# Fitting a nanobody to a But2 family protein

How do you grip a surface where greasy side chains lie among polar loops? Covering hydrophobic groups frees ordered water, but any polar group buried along with them needs a new hydrogen-bond partner. That is the problem posed by this site on a But2 family protein from Schizosaccharomyces.

Target sequence: MKFSLSAVFLTLLGATSTLAAPASTSSLDKQFGIVSSHSGNIHVHLRTFEVGQSGHVYLSTYDNSDGNPYFNLKNGELFHENKAASIDKDGALVFESSGSPVSGFEAKKENSQFYELSLNNDYPVACPVPNTNDVYQIYYGKGNGNADCVGIYPLAAFP

Starting nanobody: QLQLVESGGGLVQPGGSLRLSCEASGFTFDILLEAWYRQAPGKQRELVAFIISKNFTVYADSVKGRFTISRDNAKNTVYLQMNSLRPEDTAIYYCAKLTISEDNTERYYWGKGTPVTVSS

Predicted structure:
């Protein structure tokens, strides 16, 4: 159960919004970074989403990042540098001008610092990229077929 | 084992500036998150700022626009630049790092703190 946190624990954190029934939103007012959450996994936990030269999304050890860690959420579409997110034929998250944008991204406030992002009530997996030094790529659905793909929770945070 | 040493605290007048430093030494670990916390007398410890990866930073609302966290990877040092200081910024400031080992054990390491007093 995703909201089994006690009211006392939440009050101690100062996050009163997590005591109310969580409400999803399809828009956020400010740009944000996205952090991968999977506690106990050295490869993915607390790594940031970074967009590469191809528009594909990797966790923060990727050398070909475009250097801009920020995203926008507007009317269920996720944006990076004014390009809307799409899911390519392999299930990979990509930001490109020629894609077919997906709608159905939602943010749900978890505490005062983070919103949990979902796409049509689903969460991505991070899959290792072959022949790289511990680089992981973001997919929706089943991933790229690698047995080492791991599920993650994307957390949006305002800088 | 990782050791954290803060420096740069002291007495400053309101509106002044300080730069805190946190130098890490000891065993090399994968560092997931680096943070500054503060604790005023009689208050709970609170997050001031954190940095993840090279360039993703988050600030407490009370310090946004006045404080800047940054990292120098070559010196294995994290900084907190504090500008436009106010009396309510008076606290002991702690550096913290969240690490993960190859066996997926997560540990927080804390410095001993550096006092900051903002007083006219």
């Amino acid at each position: 159960m995703k909201f089994s946190l006690s009211a006392v624990f939440l009050t101690l954190l100062g996050a009163t919004s997590t005591l109310a029934a969580p409400a999803s939103t399809s828009s956020l007012d400010k740009q944000f970074g996205i952090v991968s959450s999977h506690s106990g996994n050295i490869h993915v936990h607390l790594r940031t989403f970074e967009v590469g030269q191809s528009g594909h999304v990797y966790l923060s050890t990727y050398d070909n990042s475009d250097g801009n860690p920020y995203f926008n959420l507007k009317n269920g579409e996720l944006f990076h540098e004014n390009k809307a997110a799409s899911i390519d034929k392999d299930g990979a998250l990509v930001f490109e001008s020629s894609g077919s944008p997906v709608s159905g991204f939602e943010a749900k406030k978890e505490n005062s610092q983070f919103y949990e992002l979902s796409l049509n009530n689903d969460y991505p997996v991070a899959c290792p990229v072959p022949n790289t030094n511990d680089v992981y790529q973001i997919y929706y659905g089943k991933g790229n077929g690698n047995a080492d793909c791991v599920g993650i929770y994307p957390l949006a945070a305002f800088p | 084992q990782l050791q954290l040493v803060e420096s740069g605290g002291g007495l400053v007048q309101p509106g002044g500036s300080l730069r805190l430093s946190c130098e890490a030494s000891g065993f090399t670990f994968d560092i997931l998150l680096e943070a500054w916390y503060r604790q005023a007398p009689g208050k709970q410890r609170e997050l001031v700022a954190f940095i993840i990866s090279k360039n993703f930073t988050v600030y407490a609302d009370s310090v946004k626009g006045r404080f800047t966290i940054s990292r120098d990877n070559a010196k294995n040092t994290v900084y907190l630049q504090m500008n436009s200081l106010r009396p309510e910024d008076t606290a002991i400031y702690y550096c913290a790092k969240l690490t993960i080992s190859e066996d997926n054990t997560e540990r927080y390491y804390w410095g001993k703190g550096t006092p900051v007093t903002v007083s006219s």

Nothing here was measured in a laboratory: structures and outcomes alike are computed. Residues are numbered sequentially along each chain, without an antibody numbering scheme.

All three of the binder's recognition loops reach the target at the start. In CDR1, L32 rests on target L46. In CDR2, I52, N55 and F56 cover a patch around target V35, T48 and P69. In CDR3, I100, N104 and E106 meet the target loop from S39 to I42. Every mutation is in the binder, and each trial is compared with the best design so far.

## 1. N55G and F56L

Do N55G and F56L reduce how well the binder holds the target? No, the predicted hold is about the same, and the starting design stays.

Glycine gives up the contact with target P69. Leucine keeps target G33 and T48 but no longer reaches V35 or A157. New contacts may compensate: binder K54 hydrogen-bonds to the backbone of target S60, and binder V58 meets target Q113.

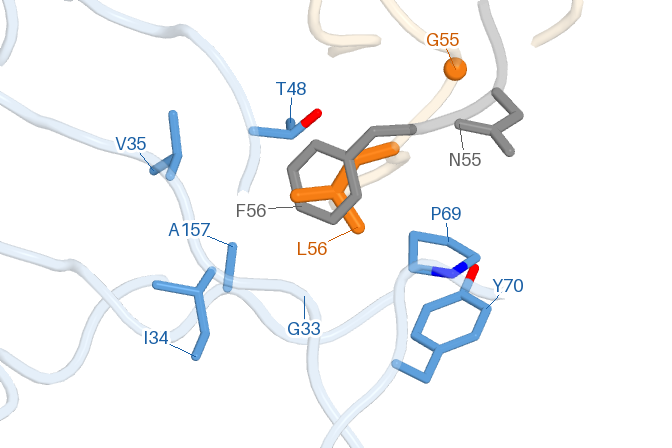
N55G and F56L near target G33, V35, T48, P69 and A157, with old side chains gray, new ones orange and target residues blue. The close-ups each come from a single predicted structure, whose polar contacts are dashed; a bond that most other predictions lack is treated as absent in the text.

## 2. L33G

Does the L33G variant gain or lose affinity? It loses predicted affinity and is set aside.

Binder L33 only grazes target L46, yet with glycine the binder cannot be placed reliably. So slight a contact hardly explains this; perhaps the leucine also supports the shape of CDR1.

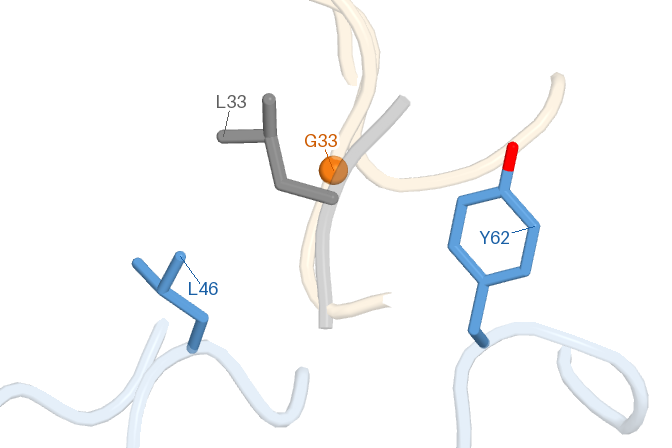
L33G beside target L46 and Y62.

## 3. I100Y and N104K

Are I100Y and N104K bad news for binding? The prediction is neither good nor bad, and the pair is not kept.

Tyrosine lies against target I42, as isoleucine does. Lysine loses the asparagine's hydrogen bonds to the backbone of target G40 and I42. Elsewhere, binder N55 gains a backbone hydrogen bond to target Y70, and binder V58 touches target Q113, which may offset the loss.

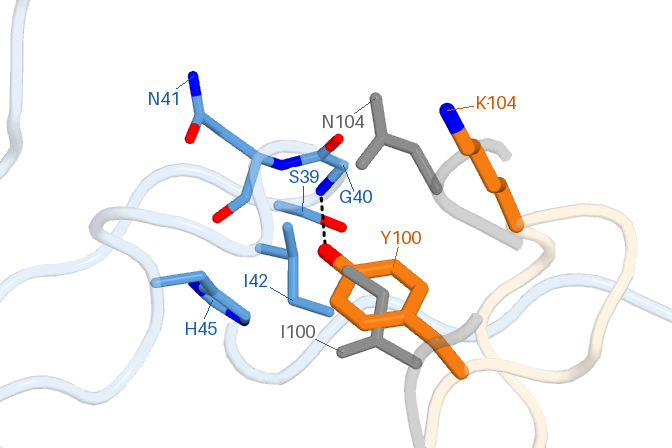
I100Y and N104K with target S39, G40, N41, I42 and H45.

## 4. L32N

If you tried L32N, what would you anticipate? Computed binding is essentially unchanged, so leucine stays.

Asparagine is polar but similar to leucine in size and branching, and it still meets target L46. Binder L33, L47 and L98 gain contacts with target L13, Q113 and L46, respectively. In this background, shape may matter more than greasiness.

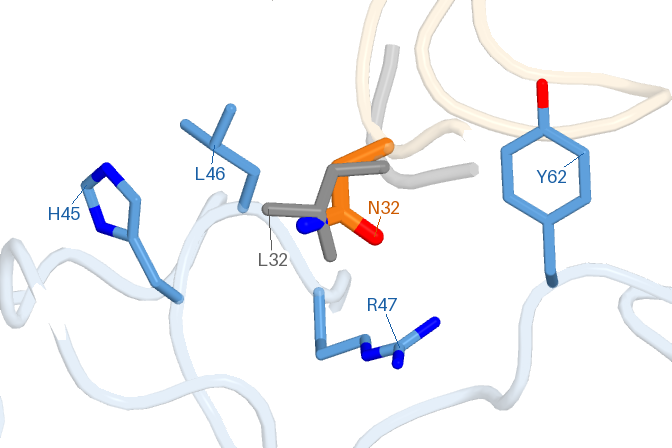
L32N among target H45, L46, R47 and Y62.

## 5. F56Q and T57F

How do F56Q and T57F look for binding? Poor: modelled binding deteriorates, and both are dropped.

Beforehand, binder F56 covers target G33, V35, T48 and A157, while binder T57 just brushes target P159. Afterwards, no dependable arrangement emerges. A flexible amide may cover the patch badly, or a ring at 57 may crowd its surroundings; this trial cannot separate the two.

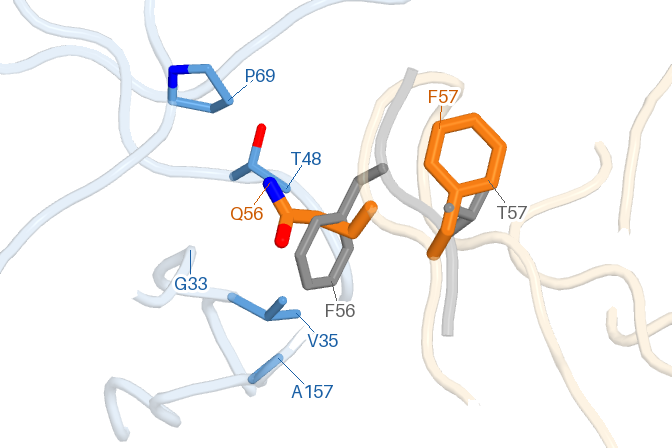
F56Q and T57F near target G33, V35, T48, P69 and A157.

## 6. F56L

Would you rate F56L alone as positive, negative or null for affinity? Null, most likely, by the prediction, so phenylalanine remains.

Leucine retains target G33 and A157 but loses V35 and T48, while binder V58 picks up target Q113. A smaller hydrophobic side chain apparently serves about as well as the plain ring.

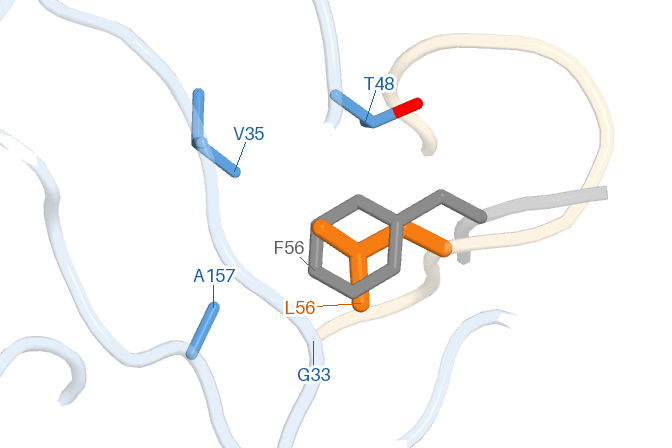
F56L with target G33, V35, T48 and A157.

## 7. F56Y

Does F56Y loosen the binder's hold? No, the predicted hold becomes firmer, and this is now the best design so far.

Tyrosine still lies against target G33, T48 and A157, exchanges V35 for Y70 and P159, and hydrogen-bonds to the backbone of G33 and A157. Its only addition is a hydroxyl, so the likely benefit is satisfying backbone polar groups while the ring keeps the patch covered. Binder S53 also bonds to target S60, and binder V58 meets target Q113.

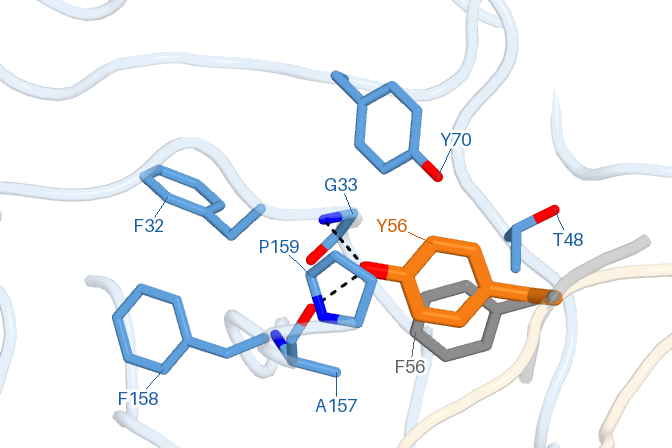
F56Y among target G33, T48, Y70, A157 and P159.

## 8. L98F

Is affinity gained or lost with L98F? It is predicted to be gained, and L98F joins F56Y in the best design so far.

Leucine touches target L12, whereas phenylalanine reaches target H45 and L46, whose ring and hydrocarbon surfaces plausibly suit an aromatic partner. Binder D30 and L32 also settle against target Y62, and binder I100 against target H45, although binder E106 loses a hydrogen bond to target S6.

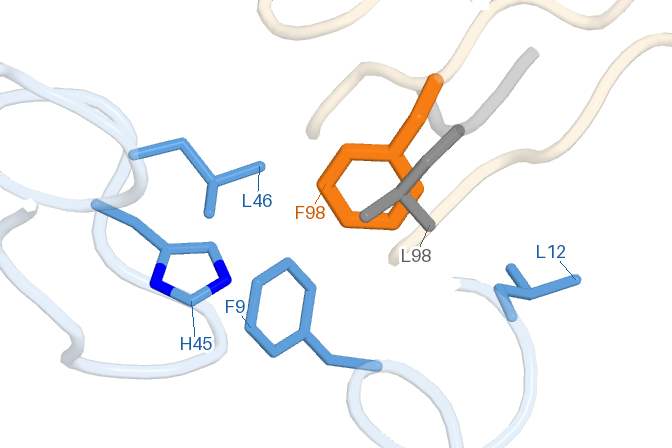
L98F with target F9, L12, H45 and L46.

## 9. Y56S

May I ask whether Y56S is bad news? Yes, very: computed binding is far worse, and tyrosine stays.

With serine, the binder has no trustworthy position on the target. Serine has a hydroxyl too, but is probably too short to carry it to the backbone of target G33 and A157, and it has no ring to cover target T48, P69, Y70 and P159.

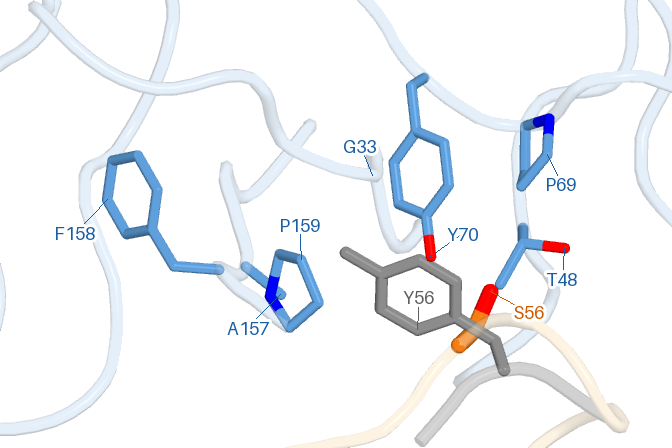
Y56S near target G33, T48, P69, Y70, A157 and P159.

## 10. I52T

What would you expect from I52T? A large decline in predicted binding, so isoleucine is retained.

Binder I52 sits against target V35 and T48; with threonine, the modelled complex becomes uncertain. Both side chains branch at the first carbon, but threonine is smaller and polar, suggesting that this spot needs hydrocarbon bulk.

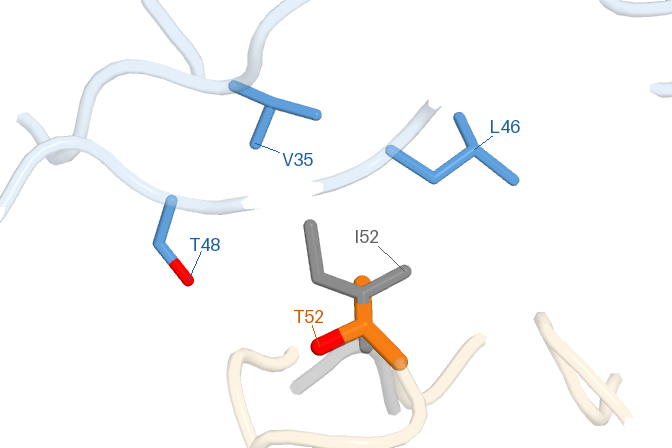
I52T beside target V35, L46 and T48.

## 11. L33I

How does L33I look? Very poor: modelled binding falls steeply, and the mutation is discarded.

Binder L33 now contacts target L13 and L46, while its isomer yields no convincing placement. Isoleucine is just as greasy but branches nearer the backbone. Together with the glycine result, this suggests that leucine's particular shape matters.

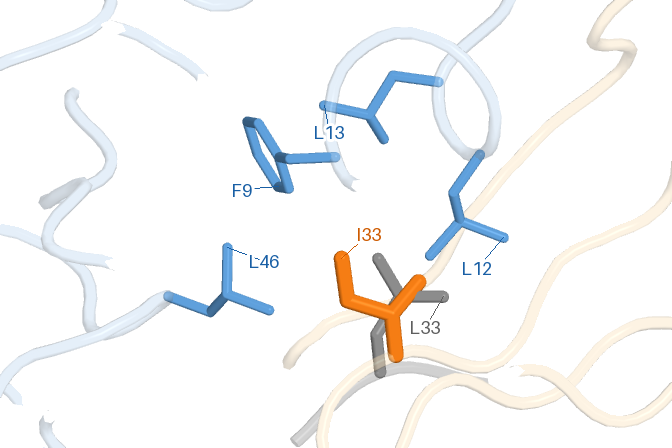
L33I with target F9, L12, L13 and L46.

## 12. L32I

Is L32I positive, negative or null for affinity? Negative, most likely, as computed, so it is not carried forward.

Leucine spans target L46 and Y62, but isoleucine keeps only L46. Binder D30 also leaves target Y62, and binder Y56 leaves target Y70. Moving the branch point may disturb how the loops are seated.

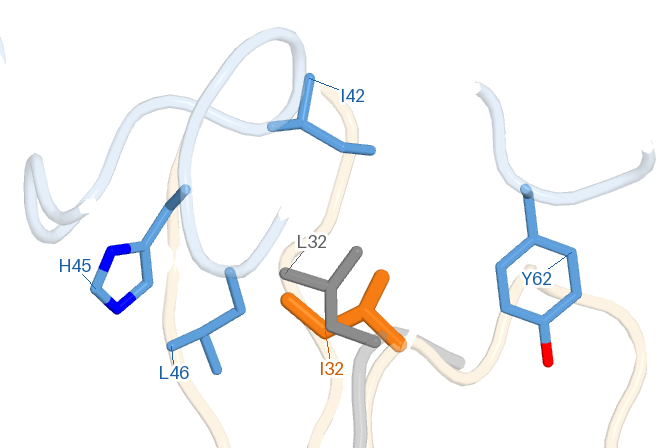
L32I near target I42, H45, L46 and Y62.

## 13. L32F

Does L32F weaken the hold on the target? Yes, the predicted hold is reduced, and leucine stays again.

The ring keeps target L46 but trades Y62 for I42. Binder L33 and F98 gain contacts around target L12, while binder L47 loses target Q113 and binder I100 loses target G40. The bulk may shift the binder. Only the leucine-shaped asparagine is tolerated here, though in an earlier background.

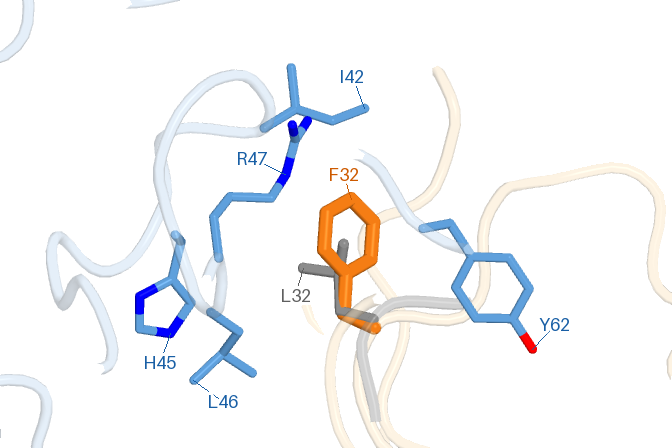
L32F among target I42, H45, L46 and Y62.

## 14. Y56N

Does the Y56N variant gain affinity or lose it? It loses a great deal in the prediction and is set aside.

Tyrosine's backbone bonds to target G33 and A157 give way to a complex too uncertain to read. An amide can form hydrogen bonds but, like serine, probably lacks the reach and hydrophobic surface needed here.

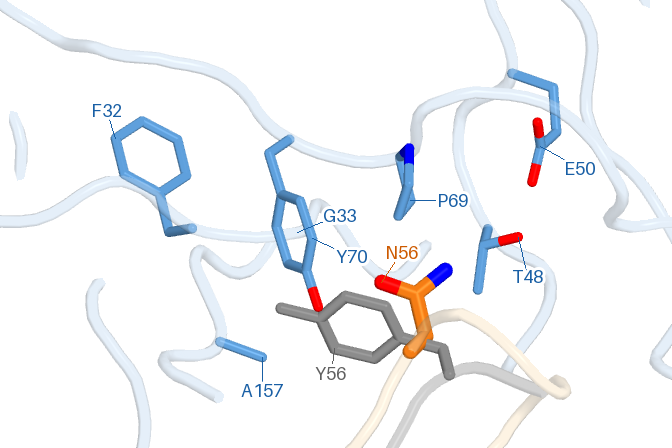
Y56N with target G33, T48, P69, Y70 and A157.

## 15. Y59W

Is Y59W bad news for the binder? Yes, predicted binding is far worse, so Y59 remains.

This CDR2 tyrosine only skims target Q113 and P159. Tryptophan presses on P159, and binder N55 gains a bond to the backbone of target S65, but binder L47 and I52 lose target Q113 and T48, respectively. The larger ring may tilt the binder, although these contacts hardly explain so large a drop.

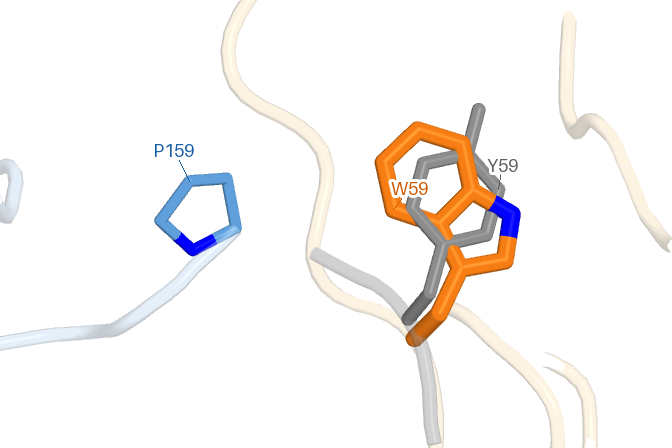
Y59W beside target P159.

## 16. Y56L

What outcome would you anticipate for Y56L? A decline in computed binding, which leaves tyrosine in place.

Leucine keeps target G33 and T48 but loses P69, Y70, P159 and the backbone hydrogen bonds. It costs less than serine or asparagine, consistent with hydrophobic cover providing a base to which tyrosine's hydroxyl adds.

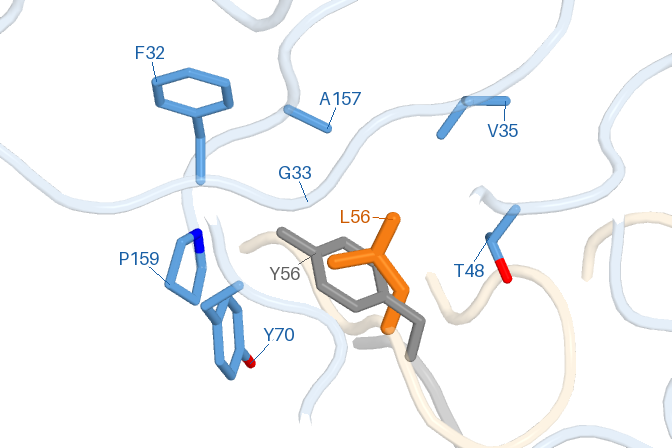
Y56L near target G33, T48, Y70, A157 and P159.

## 17. E106D and Y108I

How do E106D and Y108I look for binding? Promising: modelled binding improves, and both CDR3 mutations are kept.

The shorter aspartate preserves the hydrogen bonds to target S39 and the G40 backbone, and also nestles against S39. Isoleucine only grazes target L12, where tyrosine makes fuller contact. Binder L32 gains target I42, while binder F98 leaves target H45 and L46. A closer fit to the polar loop may help, but neither mutation can be credited alone.

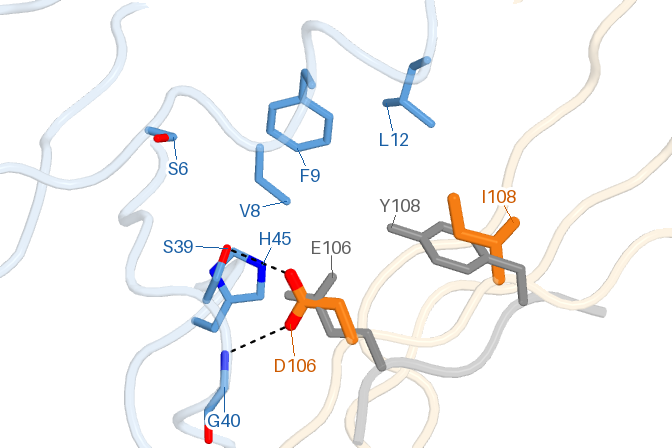
E106D and Y108I with target F9, L12, S39, G40 and H45.

## What does this target want?

The best design overall carries F56Y, L98F, E106D and Y108I. It ranks far above the start in predicted binding, and its interface is modelled with confidence.

Final sequence: QLQLVESGGGLVQPGGSLRLSCEASGFTFDILLEAWYRQAPGKQRELVAFIISKNYTVYADSVKGRFTISRDNAKNTVYLQMNSLRPEDTAIYYCAKFTISEDNTDRIYWGKGTPVTVSS

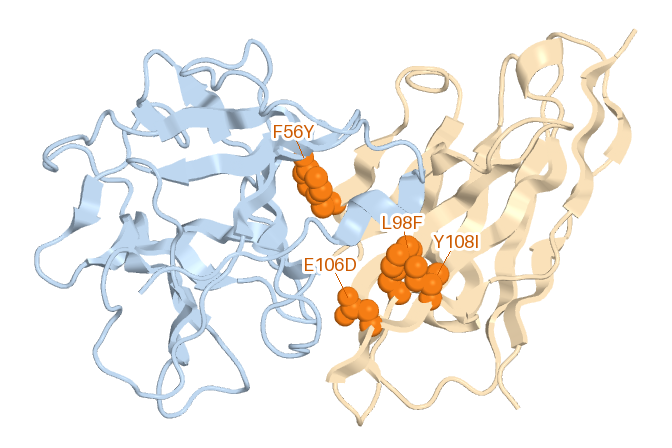
The whole final complex, with the target pale blue, the binder pale orange and side chains that differ from the start as orange spheres.

In CDR2, the predictions favor tyrosine at 56, whose ring covers the patch around target T48 while its hydroxyl reaches the backbone of G33 and A157. Phenylalanine and leucine do less well. Nearby, they favor hydrophobic isoleucine at 52, against target V35 and T48.

In CDR1, they favor leucines at 32 and 33 around target L46, where shape appears to count.

In CDR3, they favor phenylalanine over leucine at 98, although its partner ends up being target L12, so its benefit cannot be tied to one contact. Binder I100 lies along the target loop around I42. Aspartate at 106, tested only alongside isoleucine at 108, bonds to target S39 and G40.

And what should you avoid? The predictions disfavor small polar side chains at 52 or 56, glycine or isoleucine at 33, isoleucine or phenylalanine at 32, tryptophan at 59, and F56Q paired with T57F. Positions 33 and 59 add a caution: a residue that scarcely meets the target in a model may still have little freedom to change.